# Nanobody design against a Nocardia ANTAR domain-containing protein

Target, an ANTAR domain-containing protein from Nocardia: MATPEPLNHKTFVQADGMLAEFMCQVRLLDLTVERARELLYIHRHHHPDECTVHLEAAYLLLIEDGD

Starting nanobody (VHH), numbered sequentially along the chain: QVQLQESGGGLVAAGGSLRLSCAASGNIFNIISEGWYRQAPGKERELVASIIAGVLTNYADSVKGRFTISRDNAKNTVYLAMASLKPEDTAVYYCAATQVERDSYTGRVKIKGDYWGQGTQVTVSS

Predicted starting complex, target first:
């Protein structure tokens, strides 16, 4: 098709890798509770509307409380 | 929909303490974060404290060491314990919560809504 493809917001990076600490608009592979705590802290000042890493880390922590 | 009700505001002397409460009711599943904001006359609303996923707390620099945010999961209530209050803490304090949902098909988590209380006045006299 001649139209430009939209940017792929489904880009995945390893949760335990350095890219997860620098990038906000990526999804995380193999995210553990322990790593989610670290990434949430690193991205804590980012808005969840603007930072997928923040949102995914926070969500994992929320559901792992048994909620 | 989520309903938030603040309580605990009032008049207090400088150096004093207050504890604000924010009770959540309604469809309260998947509240990813709660926070306290304040707005003084003539100023923009500012974040005071937030708690994310029930575990990570953030504070504005102006309140660090004096204010503590906490959550009682059984009561779905968030607290703001305020100590060493100063006249510049005078403001209307608002509770806010962010709700998310997960798309079961894509696995993506998205913001479902942001909710606000009506506010409670805190006045610190010199």

All structures here were computed, so every effect on binding is a prediction and not a measurement.

## Positions across the binder's CDR loops

The first candidate made the edit K110->R in CDR3. The starting design, as the first incumbent, had no reliable pose on the target, so K110 had no assignable contacts. The K110->R variant was predicted to keep about the same affinity. The edit preserved the positive charge, left the pose unresolved and was not carried forward.

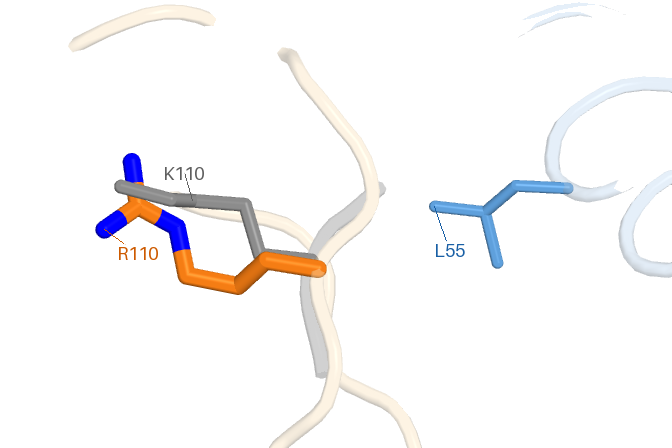
K110->R near target L55, with the old side chain in gray, the new one in orange and target residues in blue. These views use one predicted model apiece and draw its polar contacts as dashes; the text follows the consensus of the predictions, so the two can differ.

Consider L56->K, at a CDR2 leucine with no known partner at this stage, which tended to worsen predicted binding. The lysine variant could not be placed reliably either, so no contact explained the cost of trading a hydrophobic side chain for a charged one.

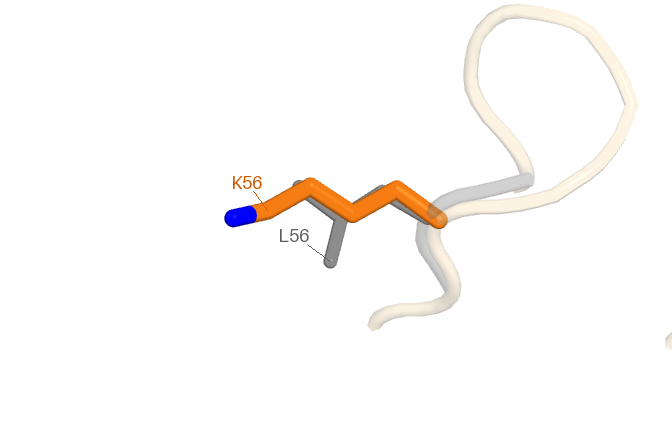
L56->K, with the old binder laid onto the new pose and no target residue near enough to draw.

N58->K put a positive charge on another CDR2 position whose contacts were unknown. In predicted binding, the variant was essentially unchanged. Its placement stayed uncertain, and the incumbent remained.

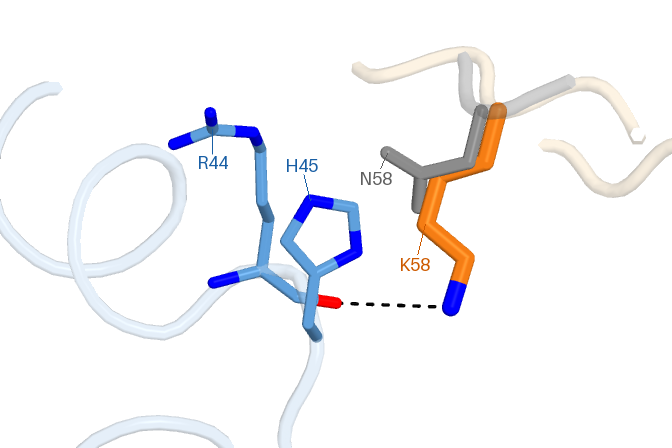
N58->K with target R44 and H45.

A53->D + R108->K added an acid to CDR2 and shortened a basic side chain in CDR3, where neither original residue had a defined partner. The pair was expected to weaken binding. No trustworthy pose emerged, and the loss could not be assigned to either edit.

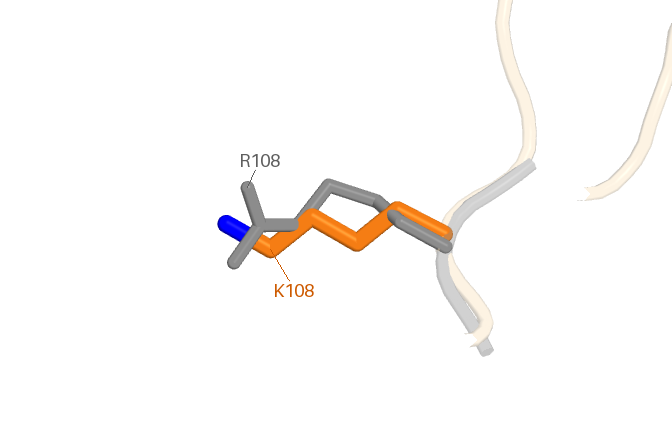
R108->K, with the old binder laid onto the new pose and no target residue within drawing range.

I111->Q replaced a CDR3 isoleucine, also without established contacts, with a polar amide. In the modelling, it appeared to compromise binding. The loss of hydrophobic surface may have mattered, but the pose was too uncertain to show how.

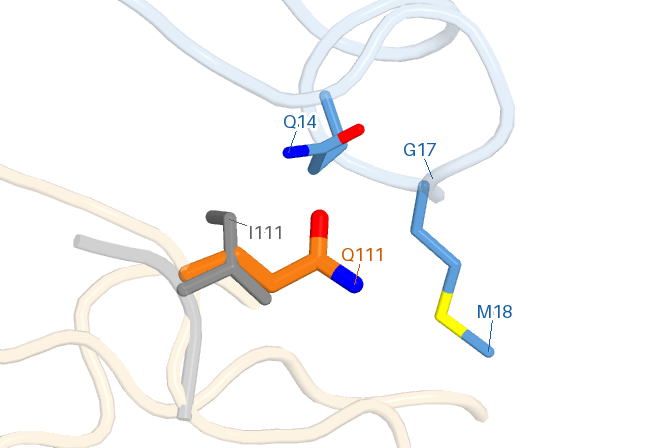
I111->Q with target Q14, G17 and M18, the old binder laid onto the new pose.

I32->A cut a CDR1 isoleucine back to a methyl group, again with no dependable picture of what it had touched. The variant lost predicted affinity. It had no settled pose, so a need for nonpolar bulk here was only a guess, and the starting design remained the incumbent.

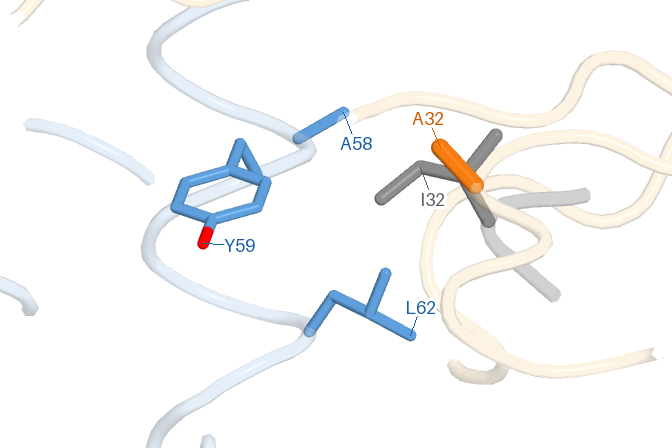
I32->A with target A58, Y59 and L62.

Consider next N58->D, which turned the unplaced CDR2 asparagine into an acid of similar shape and tended to improve predicted binding. The binder now took a defined pose, with D58 hydrogen-bonded to target H45. That histidine follows target R44 in a loop, so a carboxylate plausibly suited the site better than asparagine or lysine had. This candidate became the incumbent.

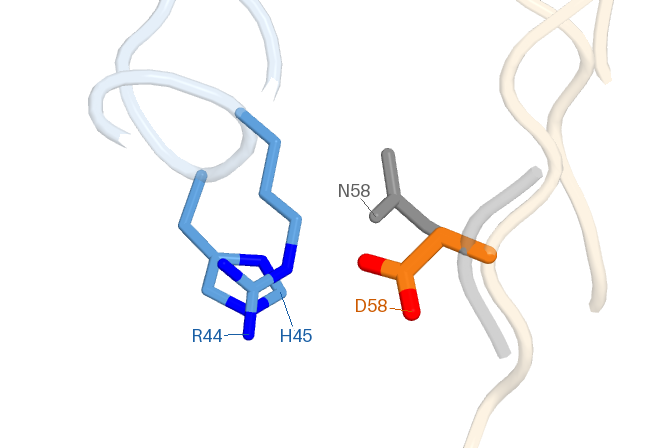
N58->D with target R44 and H45.

V109->P altered a CDR3 valine that lay against target L55 and Y59. In predicted binding, the variant was improved. P109 kept those helix contacts and added target E56. Elsewhere, binder I32 reached target P48, binder I52 reached H54 and binder R108 reached F12, while binder R102 left target Y59 and binder G107 lost a backbone hydrogen bond to target R27. Proline restricts the backbone and may have held CDR3 in a better-fitting shape. The edit joined D58 in the incumbent.

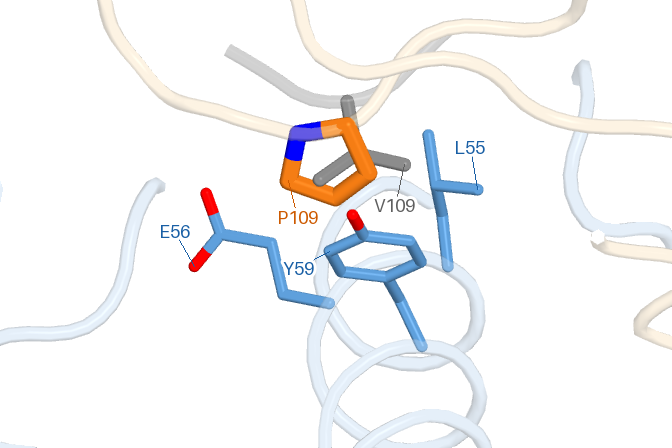
V109->P with target L55, E56 and Y59.

## CDR1 and CDR2 around the target's L40–H54 surface

N30->T + I52->R changed a CDR1 asparagine that only grazed target L62 and a CDR2 isoleucine that rested on target L40, R44 and H54. The combination was expected to weaken binding severely. The defined pose disappeared. A long cation on a partly hydrophobic patch beside target R44 was the likelier cause, although neither edit was tested alone.

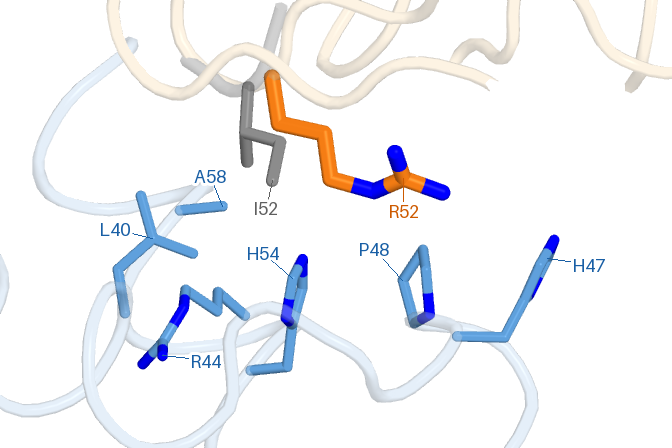
I52->R with target L40, R44, H47, P48, H54 and A58.

I32->F + I52->E placed an aromatic ring where binder I32 met target P48, A58 and L62, and an acid where binder I52 met target L40, R44 and H54. In the modelling, the pair appeared to compromise binding badly. Again there was no reliable pose. Both charges at position 52 had now accompanied large losses, consistent with a need for nonpolar packing, but the rigid phenylalanine could also have crowded the target's helix.

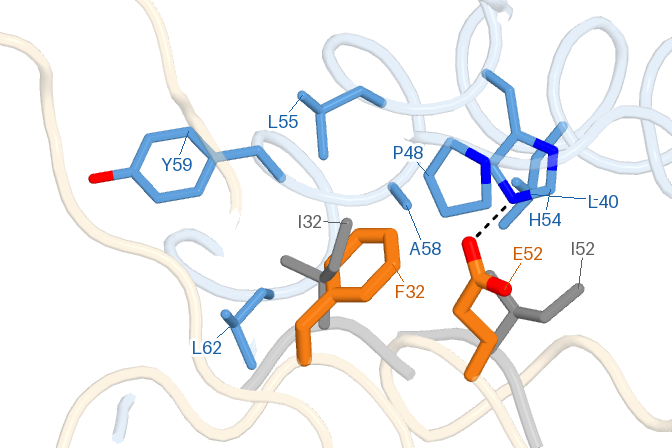
I32->F + I52->E with target L40, P48, H54, L55, A58, Y59 and L62.

L56->W + D58->G involved two CDR2 residues: L56 sat on target L40 and Y41, while D58 lay along target R44 and hydrogen-bonded to H45. The variant lost much of its predicted affinity. It could no longer be placed with confidence. Glycine removed a polar anchor and tryptophan may have been too bulky, so either could have been responsible.

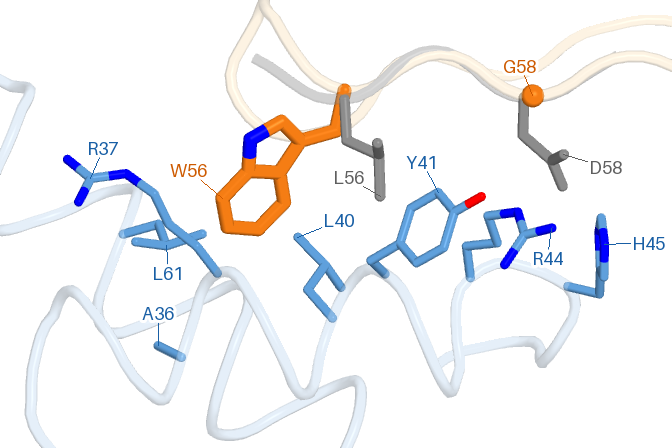
L56->W + D58->G laid onto the earlier design's pose, with target residues including L40, Y41, R44 and H45.

Consider S33->N + T98->I, made at a CDR1 serine with no steady target contact and a CDR3 threonine that touched target P48. Together they tended to improve predicted binding. N33 packed against target P48 and hydrogen-bonded to H54, and I98 covered both target H47 and P48. Binder D114 also no longer sat close to the like-charged target D49. The longer amide and the added hydrocarbon both seemed to suit this histidine- and proline-bearing surface, though their shares could not be separated. Both edits entered the incumbent.

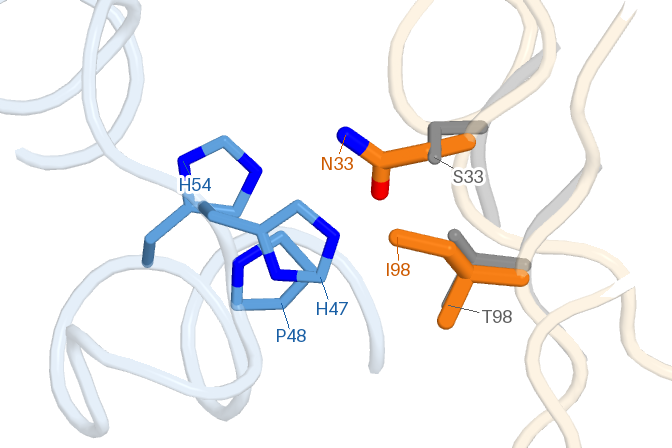
S33->N + T98->I with target H47, P48 and H54.

## The target's helix face from L55 to L62

V100->L enlarged a CDR3 valine that leaned on target Y59. In predicted binding, the variant was impaired. L100 kept Y59 and added target L55, but binder I32 lost its contacts with target P48 and A58. The larger side chain probably gained its contact at the expense of the neighboring CDR1 fit, and valine stayed.

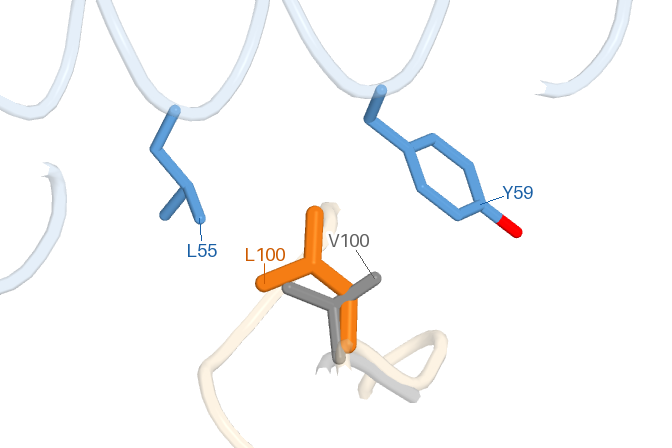
V100->L with target L55 and Y59.

I32->L + P109->L put leucines in both CDR1 and CDR3. Binder I32 had touched target P48, A58 and L62, while P109 had packed on target L55, E56 and Y59 and made a backbone hydrogen bond to R27. The pair was expected to weaken binding.

L32 gained target L55 and Y59 but gave up P48, and binder A53 reached target L62. L109 kept the proline's packing partners, but the backbone bond to target R27 now came from binder G107, and binder R102 drew near that like-charged arginine. Binder R108 lost its packing on target F12, its hydrogen bond to the L28 backbone and its salt bridge with E56. This suggested that proline had been positioning its neighbor, though the paired edit left that unproven.

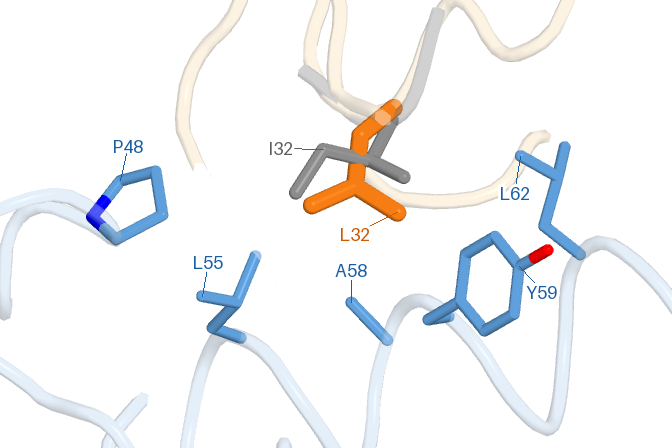
I32->L with target P48, L55, A58, Y59 and L62.

I32->M changed only the CDR1 isoleucine that lay on target P48, A58 and L62. In the modelling, it appeared to boost binding. M32 retained those partners and extended to target L55 and Y59. Binder N30 settled on target L62, and binder A53 shifted from target A58 to L61 and L62, while binder I52 and P109 lost contacts with target R44 and R27, respectively. The long, flexible methionine probably could span the gap from the P48 loop to the helix face as branched side chains had not. It was carried into the incumbent.

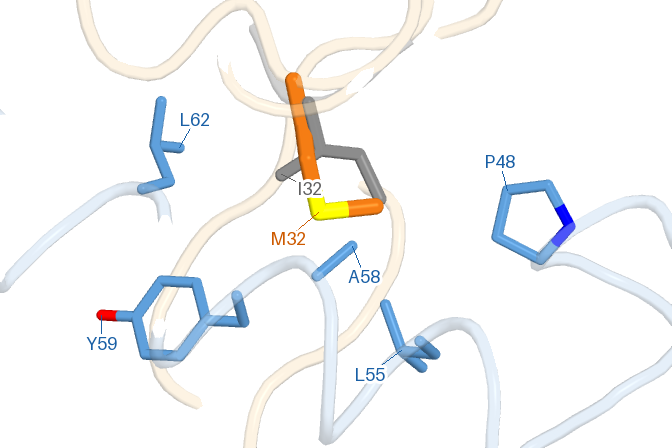
I32->M with target P48, L55, A58, Y59 and L62.

V55->L lengthened a CDR2 valine that just brushed target L61. The variant kept roughly the same predicted affinity. The leucine made equally marginal contact with L61, suggesting an edge position where extra bulk had little to fill. The incumbent was retained.

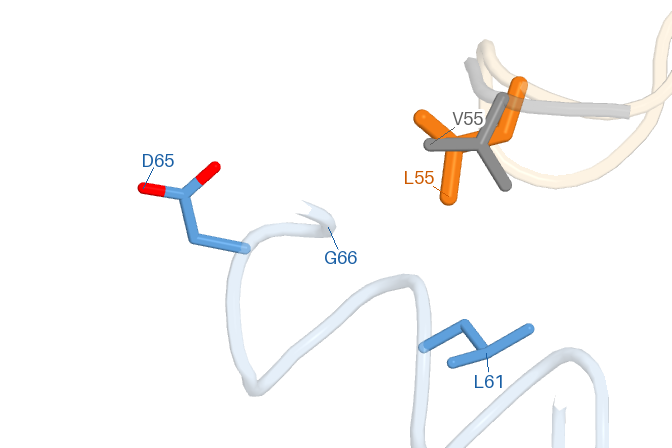
V55->L with target L61, D65 and G66.

Consider M32->V, a shortening of the binder side chain that spanned target P48, L55, A58, Y59 and L62, which tended to worsen predicted binding. V32 reached only target L62. Binder N30 lost that leucine, and binder A53 slipped from target L61 and L62 back to A58. New contacts from binder I52 to target R44 and binder V100 to target L55 evidently did not compensate. As with alanine earlier, insufficient reach was the likely problem, and methionine stayed.

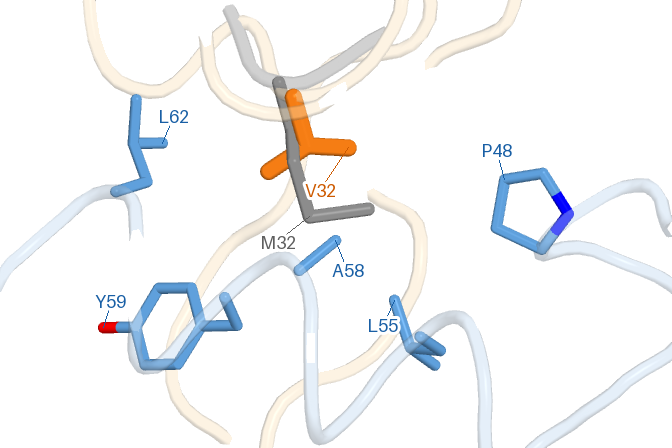
M32->V with target P48, L55, A58, Y59 and L62.

## CDR2 beside target L40, R44 and H45

L56->I moved the branch point of the binder side chain resting on target L40 and Y41. In predicted binding, the variant was about unchanged. I56 kept target L40 and exchanged Y41 for R44, which binder I52 also touched again. The site seemed to accept either aliphatic shape, whereas lysine had fared worse. Leucine remained in the incumbent.

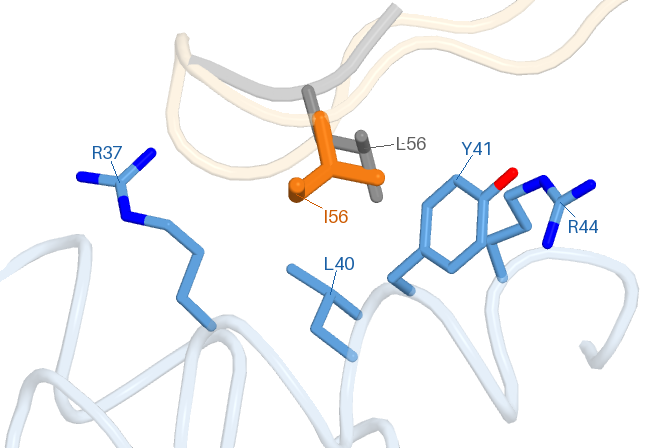
L56->I with target R37, L40, Y41 and R44.

D58->N restored the original CDR2 asparagine. By now, binder D58 both packed against and formed a salt bridge with target R44, besides hydrogen-bonding to H45. The reversal was expected to weaken binding. N58 still lay against target R44 and hydrogen-bonded to its backbone, but the salt bridge and the H45 bond were gone. With aspartate favored over asparagine in both directions, the negative charge itself appeared to matter.

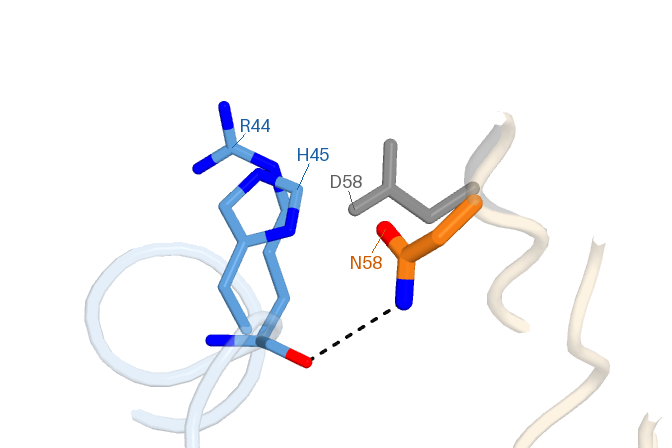
D58->N with target R44 and H45.

## The complex and the target's preferences

The best design overall was the incumbent established by I32->M, carrying I32->M + S33->N + N58->D + T98->I + V109->P. Its predicted binding was far better than that of the start, although the modelled interface was only moderately confident.

Final sequence: QVQLQESGGGLVAAGGSLRLSCAASGNIFNIMNEGWYRQAPGKERELVASIIAGVLTDYADSVKGRFTISRDNAKNTVYLAMASLKPEDTAVYYCAAIQVERDSYTGRPKIKGDYWGQGTQVTVSS

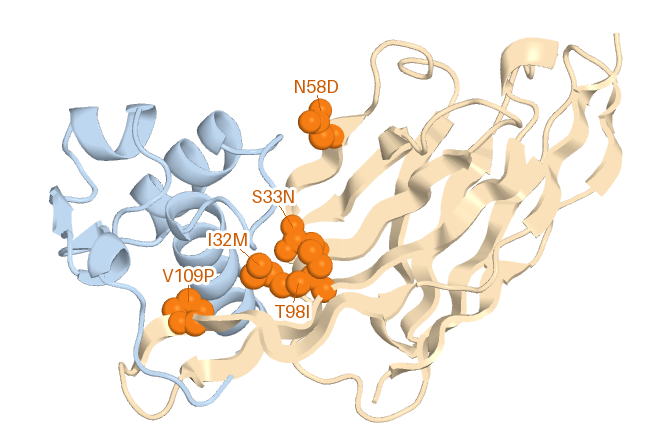
The whole final complex, with the target in pale blue, the binder in pale orange and side chains that differ from the start as orange spheres.

The predictions favored nonpolar coverage of target P48 and the helix face formed by L55, A58, Y59 and L62. A long, flexible methionine at binder position 32 served best, with valine preferred to leucine at nearby position 100. Proline was favored at binder position 109, possibly because it helped binder R108 reach target F12, L28 and E56.

On the polar side, the predictions favored aspartate at binder position 58, facing target R44 and H45. Binder N33 and I98 were favored as a pair, supplying a hydrogen bond to target H54 and packing over H47 and P48. Aliphatic residues at binder positions 52 and 56 suited the patch around target L40, with leucine and isoleucine interchangeable at 56, while position 55 was indifferent to a modest increase in size.

The predictions argued against shortening binder residue 32, removing the charge at 58, or placing lysine at 56 or glutamine at 111, although those last two were tested before a reliable pose existed. Charges at 52 and aromatic bulk at 32 or 56 also looked risky, but were seen only in paired edits. Added contacts were favored when the neighboring loops kept their hold on the target, and not when they came at the cost of that fit.